The binder covers a patch of NADPH-dependent 7-cyano-7-deazaguanine reductase, from Pseudomonadota, where strands, loops and helices bring aromatic side chains close to charged ones. Every structure and binding outcome here comes from computation, and none has been measured in an experiment.

The target sequence is: MPPLKKSILETFTNPAPSRNYFINMEIPEFTSLCPLTGQPDFATFKLVYVPDKLCVELKSLKLYMWSYRNKKAFHEKLTNKILDDIARVSKPKFIRLKGRFFVRGGIFTTITTEKKAKNWNPEEYIHVPSVEDGRSYVD

The starting binder, a nanobody, is: QVQLQESGGGLVEAGGSLRLSCLGSGLFSSVAILGWFRQAPGKEREFVASIGMRSGITNYADSVKGRFTISRDNAKNTVYLQMSSLKPEDTAVYYCAGFLKRAVLVWGQGTQVTVSS

Modelled complex:
């Protein structure tokens, strides 16, 4: 079998490894395709992670997310795959991904998925923001 | 709030061209993706084209690739759909839609395009 292609996702060394901090990213222009109709599905993703040794390189994340624009995928599988891919390359202490999808038929789908390192046990002075702490998206 | 107003529709002969405009007002900077959709009588609304308002990345339905071009003028809060080589099958009400952060969706009122044979 030929070797797998290199991952689009790149990382760089965490510049502040001695402290816990969270990195929040909003990805408002996400597009993929509906597996049933082939029409575009649009979404906003929020990514939150606490880096361990590595941080996700922003340009590579942008290209990685853009690579889905012609891919047919169910929202649930897609959101979990994105989390898994980012976690695999960056091996964070904590990572959470929330996708809010524009769905047909008046049903909004929000999918929240997360992973944490086995020994992730945050000190009381750091709180990971809740992805459920959003208000209605009507404003 | 964001409000969207389409214009530029009309009657055109097959093979002709039209340019649709979608003018945004209010918090238009909150629109992440702007799309054009169309609905022919008795049919469901279907995707035509979209553009990322910051990235400029475009998507097109297969039925319009090579004939339609979406573009933006952020200074004028306007997105255009240049339609060329029009066919009777392109006859529909064309809607612009703004996909805002946090999955908020805003629709325009629509503009009629009629392509005669």

Residues are numbered sequentially along each chain, not by an antibody scheme. Mutations are always in the binder, and each step is made on, and compared with, the best design so far.

Problem. Arg54, in the binder's CDR2, makes a backbone hydrogen bond to target Glu29, while Phe99 in CDR3 rests against target Phe42 and Phe102. What happens with Arg54Glu and Phe99Lys together?

Solution. The pair is predicted to bind much more tightly and is carried forward. Glu54 keeps the backbone bond and, although close to the like-charged Glu29, forms a salt bridge with target Lys62 and packs on target Trp66. Lys99 still touches both phenylalanines, adds target Ala43, and hydrogen-bonds to target Thr44 and the backbone of target Pro28. Lysine may suit this spot because its hydrocarbon stem can pack while its tip donates hydrogen bonds, but the two mutations' contributions cannot be separated.

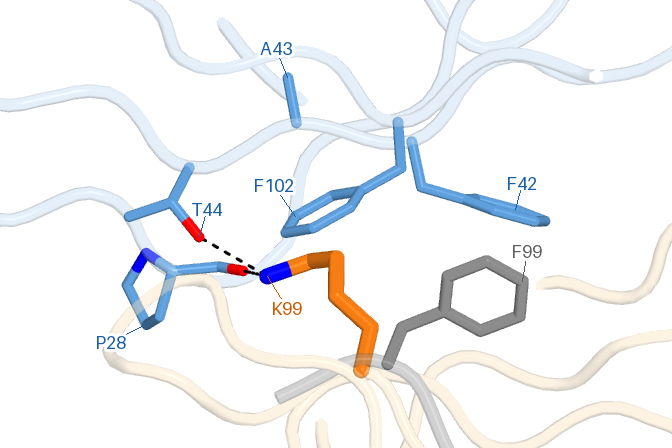
Phe99Lys with target Pro28, Phe42, Ala43, Thr44 and Phe102, showing the old side chain in gray, the new one in orange and the target in blue. Only one of the repeated predictions is pictured each time, with dashes for its possible hydrogen bonds; the text counts only contacts that most of the models share.

Problem. Binder Leu105, in CDR3, lies against target Phe102. What does Leu105Trp do?

Solution. Predicted binding is essentially unchanged, and leucine stays. Tryptophan reaches target Phe42 as well as Phe102, so extra aromatic contact here apparently offers little.

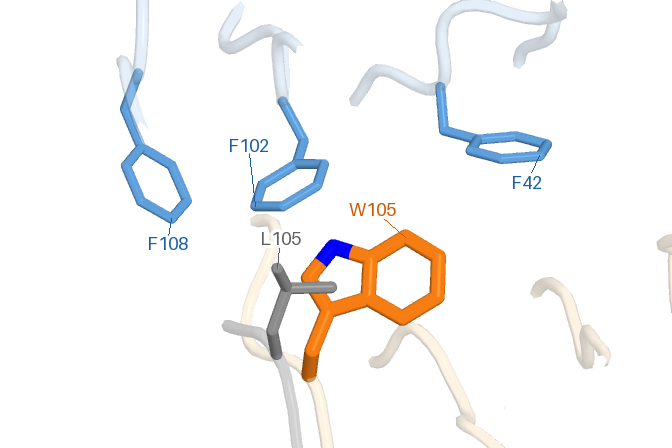
Leu105Trp beside target Phe42, Phe102 and Phe108.

Problem. Gly52, in the binder's CDR2, only grazes target Glu29. How does Gly52Asp fare?

Solution. The calculation strongly disfavors it and yields no reliable arrangement of the complex, so glycine stays. A side chain may crowd this spot, and an acidic one could also repel Glu29.

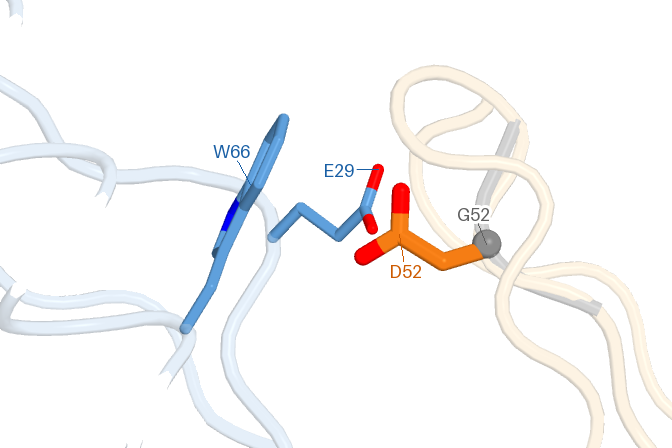
Gly52Asp, overlaid on the earlier design's pose, with target Glu29 and Trp66.

Problem. Binder Ile57, also in CDR2, now touches target Arg69. What follows from Ile57Tyr?

Solution. Tyrosine is predicted to bind better, giving a new best design so far. It contacts both Trp66 and Arg69 on the target's helical surface. A broad, flat ring probably fits against an indole and an arginine side chain better than branched isoleucine does.

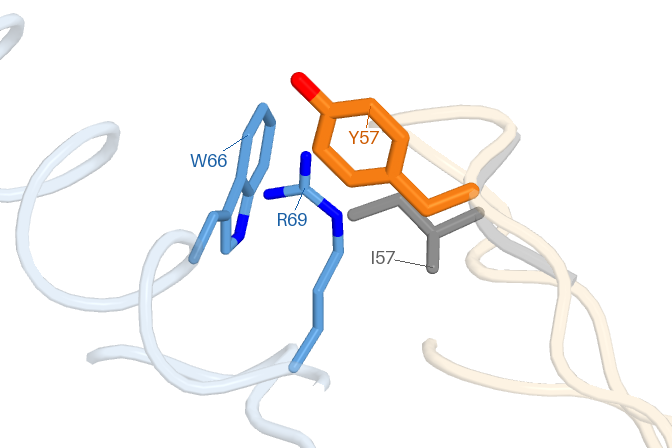
Ile57Tyr next to target Trp66 and Arg69.

Problem. Binder Glu54 engages target Glu29, Lys62 and Trp66, and Ala103 in CDR3 leans on target Arg100 and Phe102. What is the effect of Glu54Trp with Ala103His?

Solution. These mutations are predicted to destabilize the complex severely, leaving its geometry uncertain, and both are dropped. Tryptophan cannot form the salt bridge, and histidine needs more room than alanine. Either could be responsible.

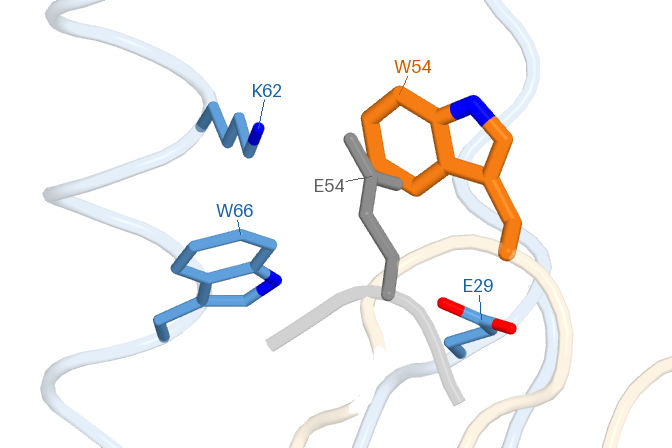
Glu54Trp with target Glu29, Lys62 and Trp66.

Problem. Binder Ser30, in CDR1, has no lasting contact, and Asn59 in CDR2 touches target Pro40. In CDR3, Lys101 packs on target Pro28 and bonds through its backbone to target Thr44, while Arg102 brushes target Glu26. What comes of Ser30Arg, Asn59His, Lys101Arg and Arg102Ser?

Solution. The combination is favored by the calculation, and all four are kept. His59 packs on target Thr31, Pro40 and Arg69 and hydrogen-bonds to target Asn70 and the Arg69 backbone. Arg101 retains the Thr44 bond and forms a salt bridge with Glu26. Arg30 finds no steady partner, Ser102 hardly meets the target, and CDR3 loses some packing on target Phe102 and Phe108. The new polar contacts are a plausible source of the gain, though no mutation is tested alone.

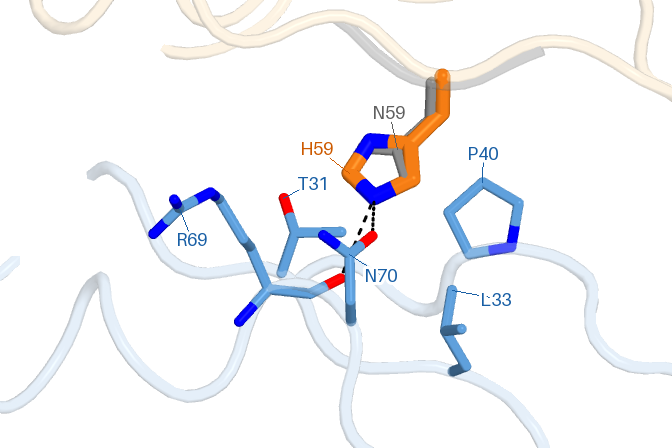
Asn59His among target Thr31, Leu33, Pro40, Arg69 and Asn70.

Problem. Binder Leu27, in CDR1, makes no consistent contact, and Ser50 in CDR2 sits against target Phe42. Where do Leu27Tyr and Ser50Tyr lead?

Solution. The variant is predicted to bind about as well as before and is not adopted. Tyr27 remains unengaged, whereas Tyr50 packs on target Thr31, Pro40 and Phe42 and hydrogen-bonds to Thr31. Binder Ser55 and Tyr57 gain hydrogen bonds, but Tyr57 leaves target Trp66, and His59 loses Thr31 and its bond to the Arg69 backbone. The gains and losses may simply cancel.

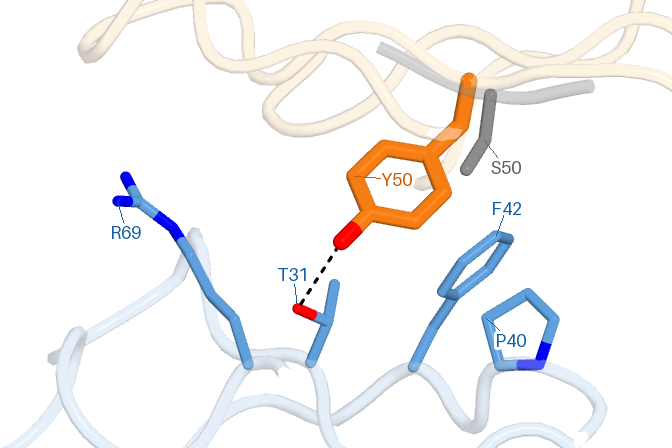
Ser50Tyr with target Thr31, Pro40, Phe42 and Arg69.

Problem. Binder Ala32, in CDR1, contacts target Pro28 and Glu29, and Ser50 contacts target Phe42. Ser55 in CDR2 bonds to Glu29 through both backbone and side chain and touches target Trp66, while Ser102 is peripheral. What do Ala32Lys, Ser50Gly, Ser55Ala and Ser102Gly do?

Solution. Predicted binding is far worse, with no trustworthy placement of the binder, and the set is discarded. Alanine lacks the hydroxyl that bonds to Glu29, lysine may crowd position 32, and the glycines may loosen the loops. The cause cannot be narrowed further.

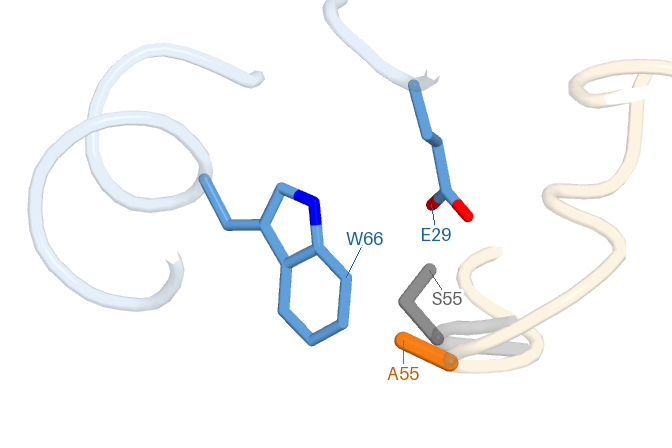
Ser55Ala, overlaid on the earlier design's pose, with target Glu29 and Trp66.

Problem. Binder Ser50 touches target Phe42, and Gly52 skims target Glu29. How does the complex respond to Ser50Gly and Gly52Asn?

Solution. This pair is heavily disfavored by the calculation, which settles on no dependable pose, so neither is kept. Asparagine is neutral, so together with the aspartate result this hints that position 52 lacks room for a side chain. Ser50Gly could also contribute.

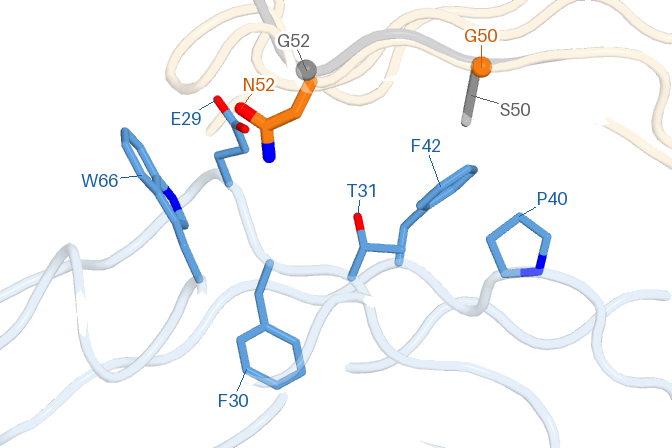
Gly52Asn and Ser50Gly, overlaid on the earlier design's pose, with target Glu29, Phe30, Thr31, Pro40, Phe42 and Trp66.

Problem. Binder Glu54 has its backbone bond to target Glu29, its salt bridge to target Lys62 and its contact with target Trp66. What about Glu54Pro alone?

Solution. Proline is predicted to bind much more weakly, and glutamate stays. Pro54 merely rests on Glu29, and binder Ala32, Ser50 and Ser55 each lose a packing contact. With neither a backbone NH nor a charge, proline probably removes both polar links and may also distort CDR2.

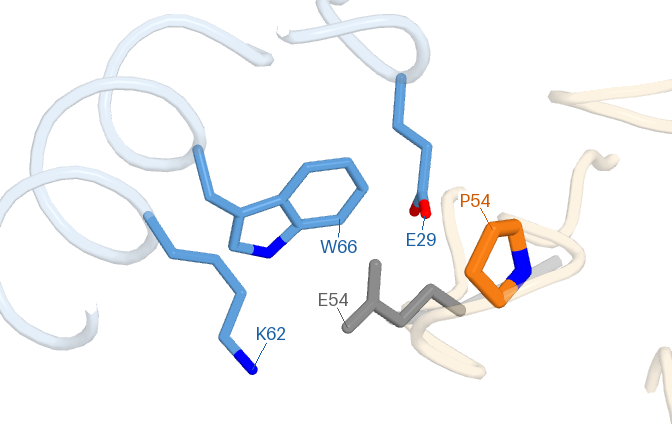
Glu54Pro near target Glu29, Lys62 and Trp66.

Problem. Binder Arg30 has no steady partner, and Leu100 in CDR3 grazes target Thr44. His59 bonds to target Arg69 and Asn70, and Arg101 to target Glu26 and Thr44. What results from Arg30Tyr, His59Phe, Leu100Ile and Arg101Lys?

Solution. The four are predicted to destabilize the complex greatly and are set aside. Phe59 preserves the packing and adds target Leu33 but makes neither hydrogen bond. Lys101 loses Glu26 and Thr44 and lies against target Tyr137 instead. Tyr30 and Ile100 have little or no contact. The lost polar interactions are the likeliest explanation, though their shares are unknown.

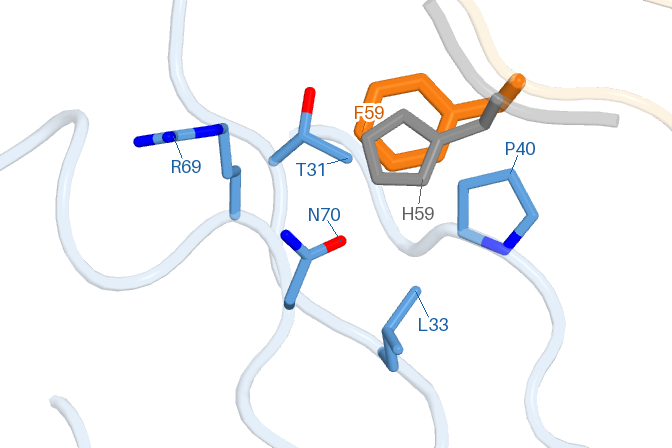
His59Phe among target Thr31, Leu33, Pro40, Arg69 and Asn70.

Problem. Binder Ser55 bonds to target Glu29 and touches target Trp66, while Ser102 lightly contacts target Thr44 and Arg100. How do Ser55Gly and Ser102Val fare?

Solution. The design is predicted to bind far worse, without a well-defined pose, and both serines stay. Losing the Ser55 hydroxyl is a reasonable suspect, but an effect of valine cannot be excluded.

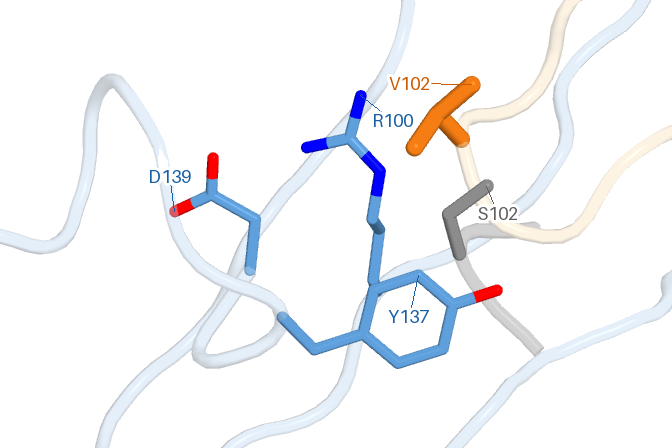
Ser102Val with target Arg100, Tyr137 and Asp139.

Problem. Binder Ser102 still only brushes target Thr44 and Arg100. What does Ser102Thr do on its own?

Solution. The calculation shows no real preference, so serine remains. Thr102 just grazes Arg100, which suggests that this side chain contributes little. Because threonine resembles valine in shape, suspicion in the previous step shifts further toward Ser55Gly.

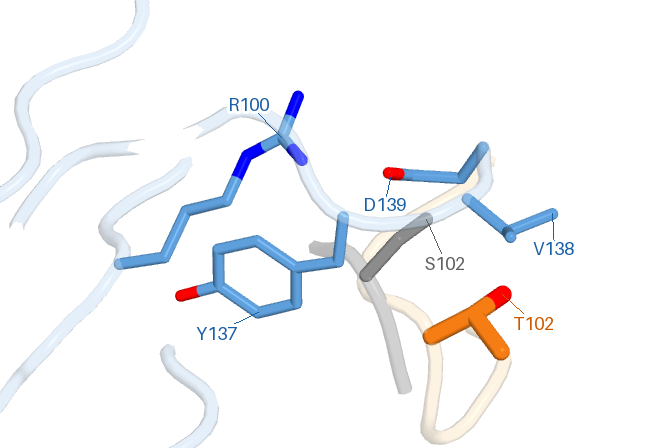
Ser102Thr with target Arg100, Tyr137, Val138 and Asp139.

Problem. Starting from the same light contacts with target Thr44 and Arg100, what does Ser102Pro do?

Solution. It is predicted to bind more weakly and is not kept. Pro102 touches the target as lightly as serine does, but neighboring binder Arg101 loses its backbone bond to Thr44. Proline's ring probably constrains CDR3 to a shape less suited to that bond.

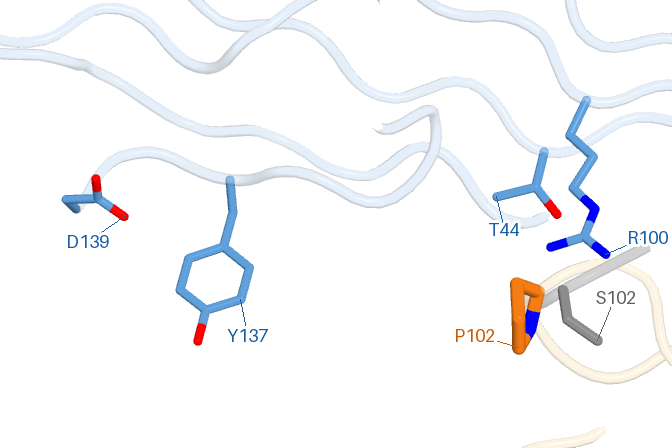
Ser102Pro with target Thr44, Arg100, Tyr137 and Asp139.

Problem. Binder Leu27 is unengaged, Ser55 holds target Glu29 and Trp66, Ser102 is peripheral, and Ala103 packs on target Arg100. What happens with Leu27Ile, Ser55Phe, Ser102Gly and Ala103Asn?

Solution. The calculation disfavors the set by a wide margin and cannot place the binder with confidence, so none is retained. Once again Ser55 loses its hydroxyl and position 103 grows. Both fit earlier results, but neither is isolated.

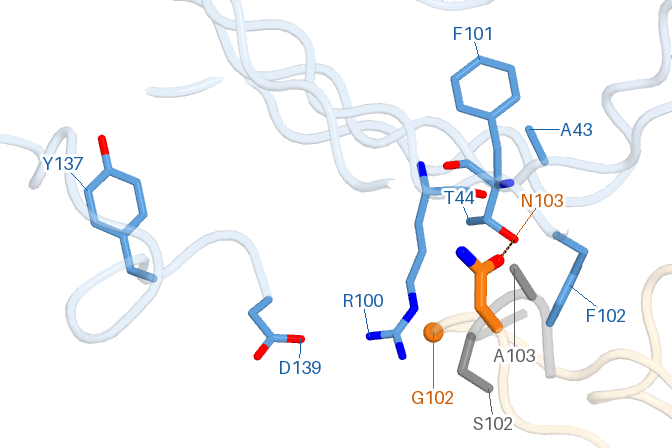
Ala103Asn and Ser102Gly with target Ala43, Thr44, Arg100, Phe101, Phe102, Tyr137 and Asp139.

The best design overall carries Ser30Arg, Arg54Glu, Ile57Tyr, Asn59His, Phe99Lys, Lys101Arg and Arg102Ser. It is predicted to bind far more tightly than the starting nanobody, with a confidently modelled interface.

Its sequence is: QVQLQESGGGLVEAGGSLRLSCLGSGLFSRVAILGWFRQAPGKEREFVASIGMESGYTHYADSVKGRFTISRDNAKNTVYLQMSSLKPEDTAVYYCAGKLRSAVLVWGQGTQVTVSS

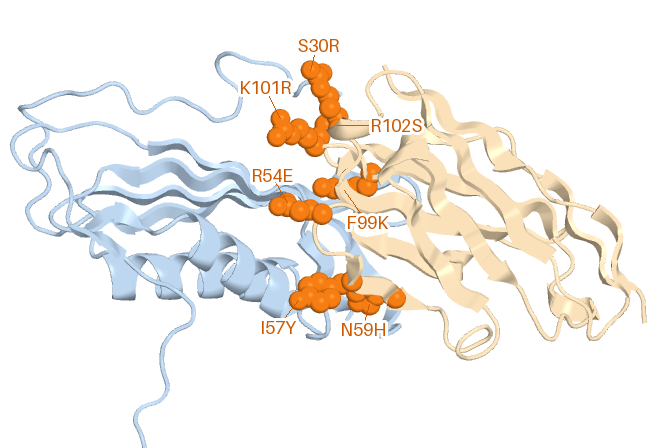
The whole final complex, with the target in pale blue, the binder in pale orange and the side chains that differ from the start as orange spheres.

For this target, the predictions favor a CDR2 that combines polar links with ring packing. Binder Glu54 and Ser55 hold target Glu29, with Glu54 also pairing with target Lys62. Tyr57 covers target Trp66 and Arg69, and His59 supplies a ring that can hydrogen-bond to target Arg69 and Asn70. In CDR3, the favored design uses long basic side chains: Lys99 reaches across target Phe42 to backbone groups and Thr44, and Arg101 meets target Glu26. Of these choices, only Tyr57 is introduced alone.

The predictions argue against replacing binder Gly52 and against proline at binder positions 54 and 102. Less certainly, since the evidence comes from combined mutations, they favor keeping Ser55, a small residue at 103, and the polar contacts at 59 and 101. Larger aromatics at binder positions 50 and 105 add contacts but bring no predicted gain in the variants tried.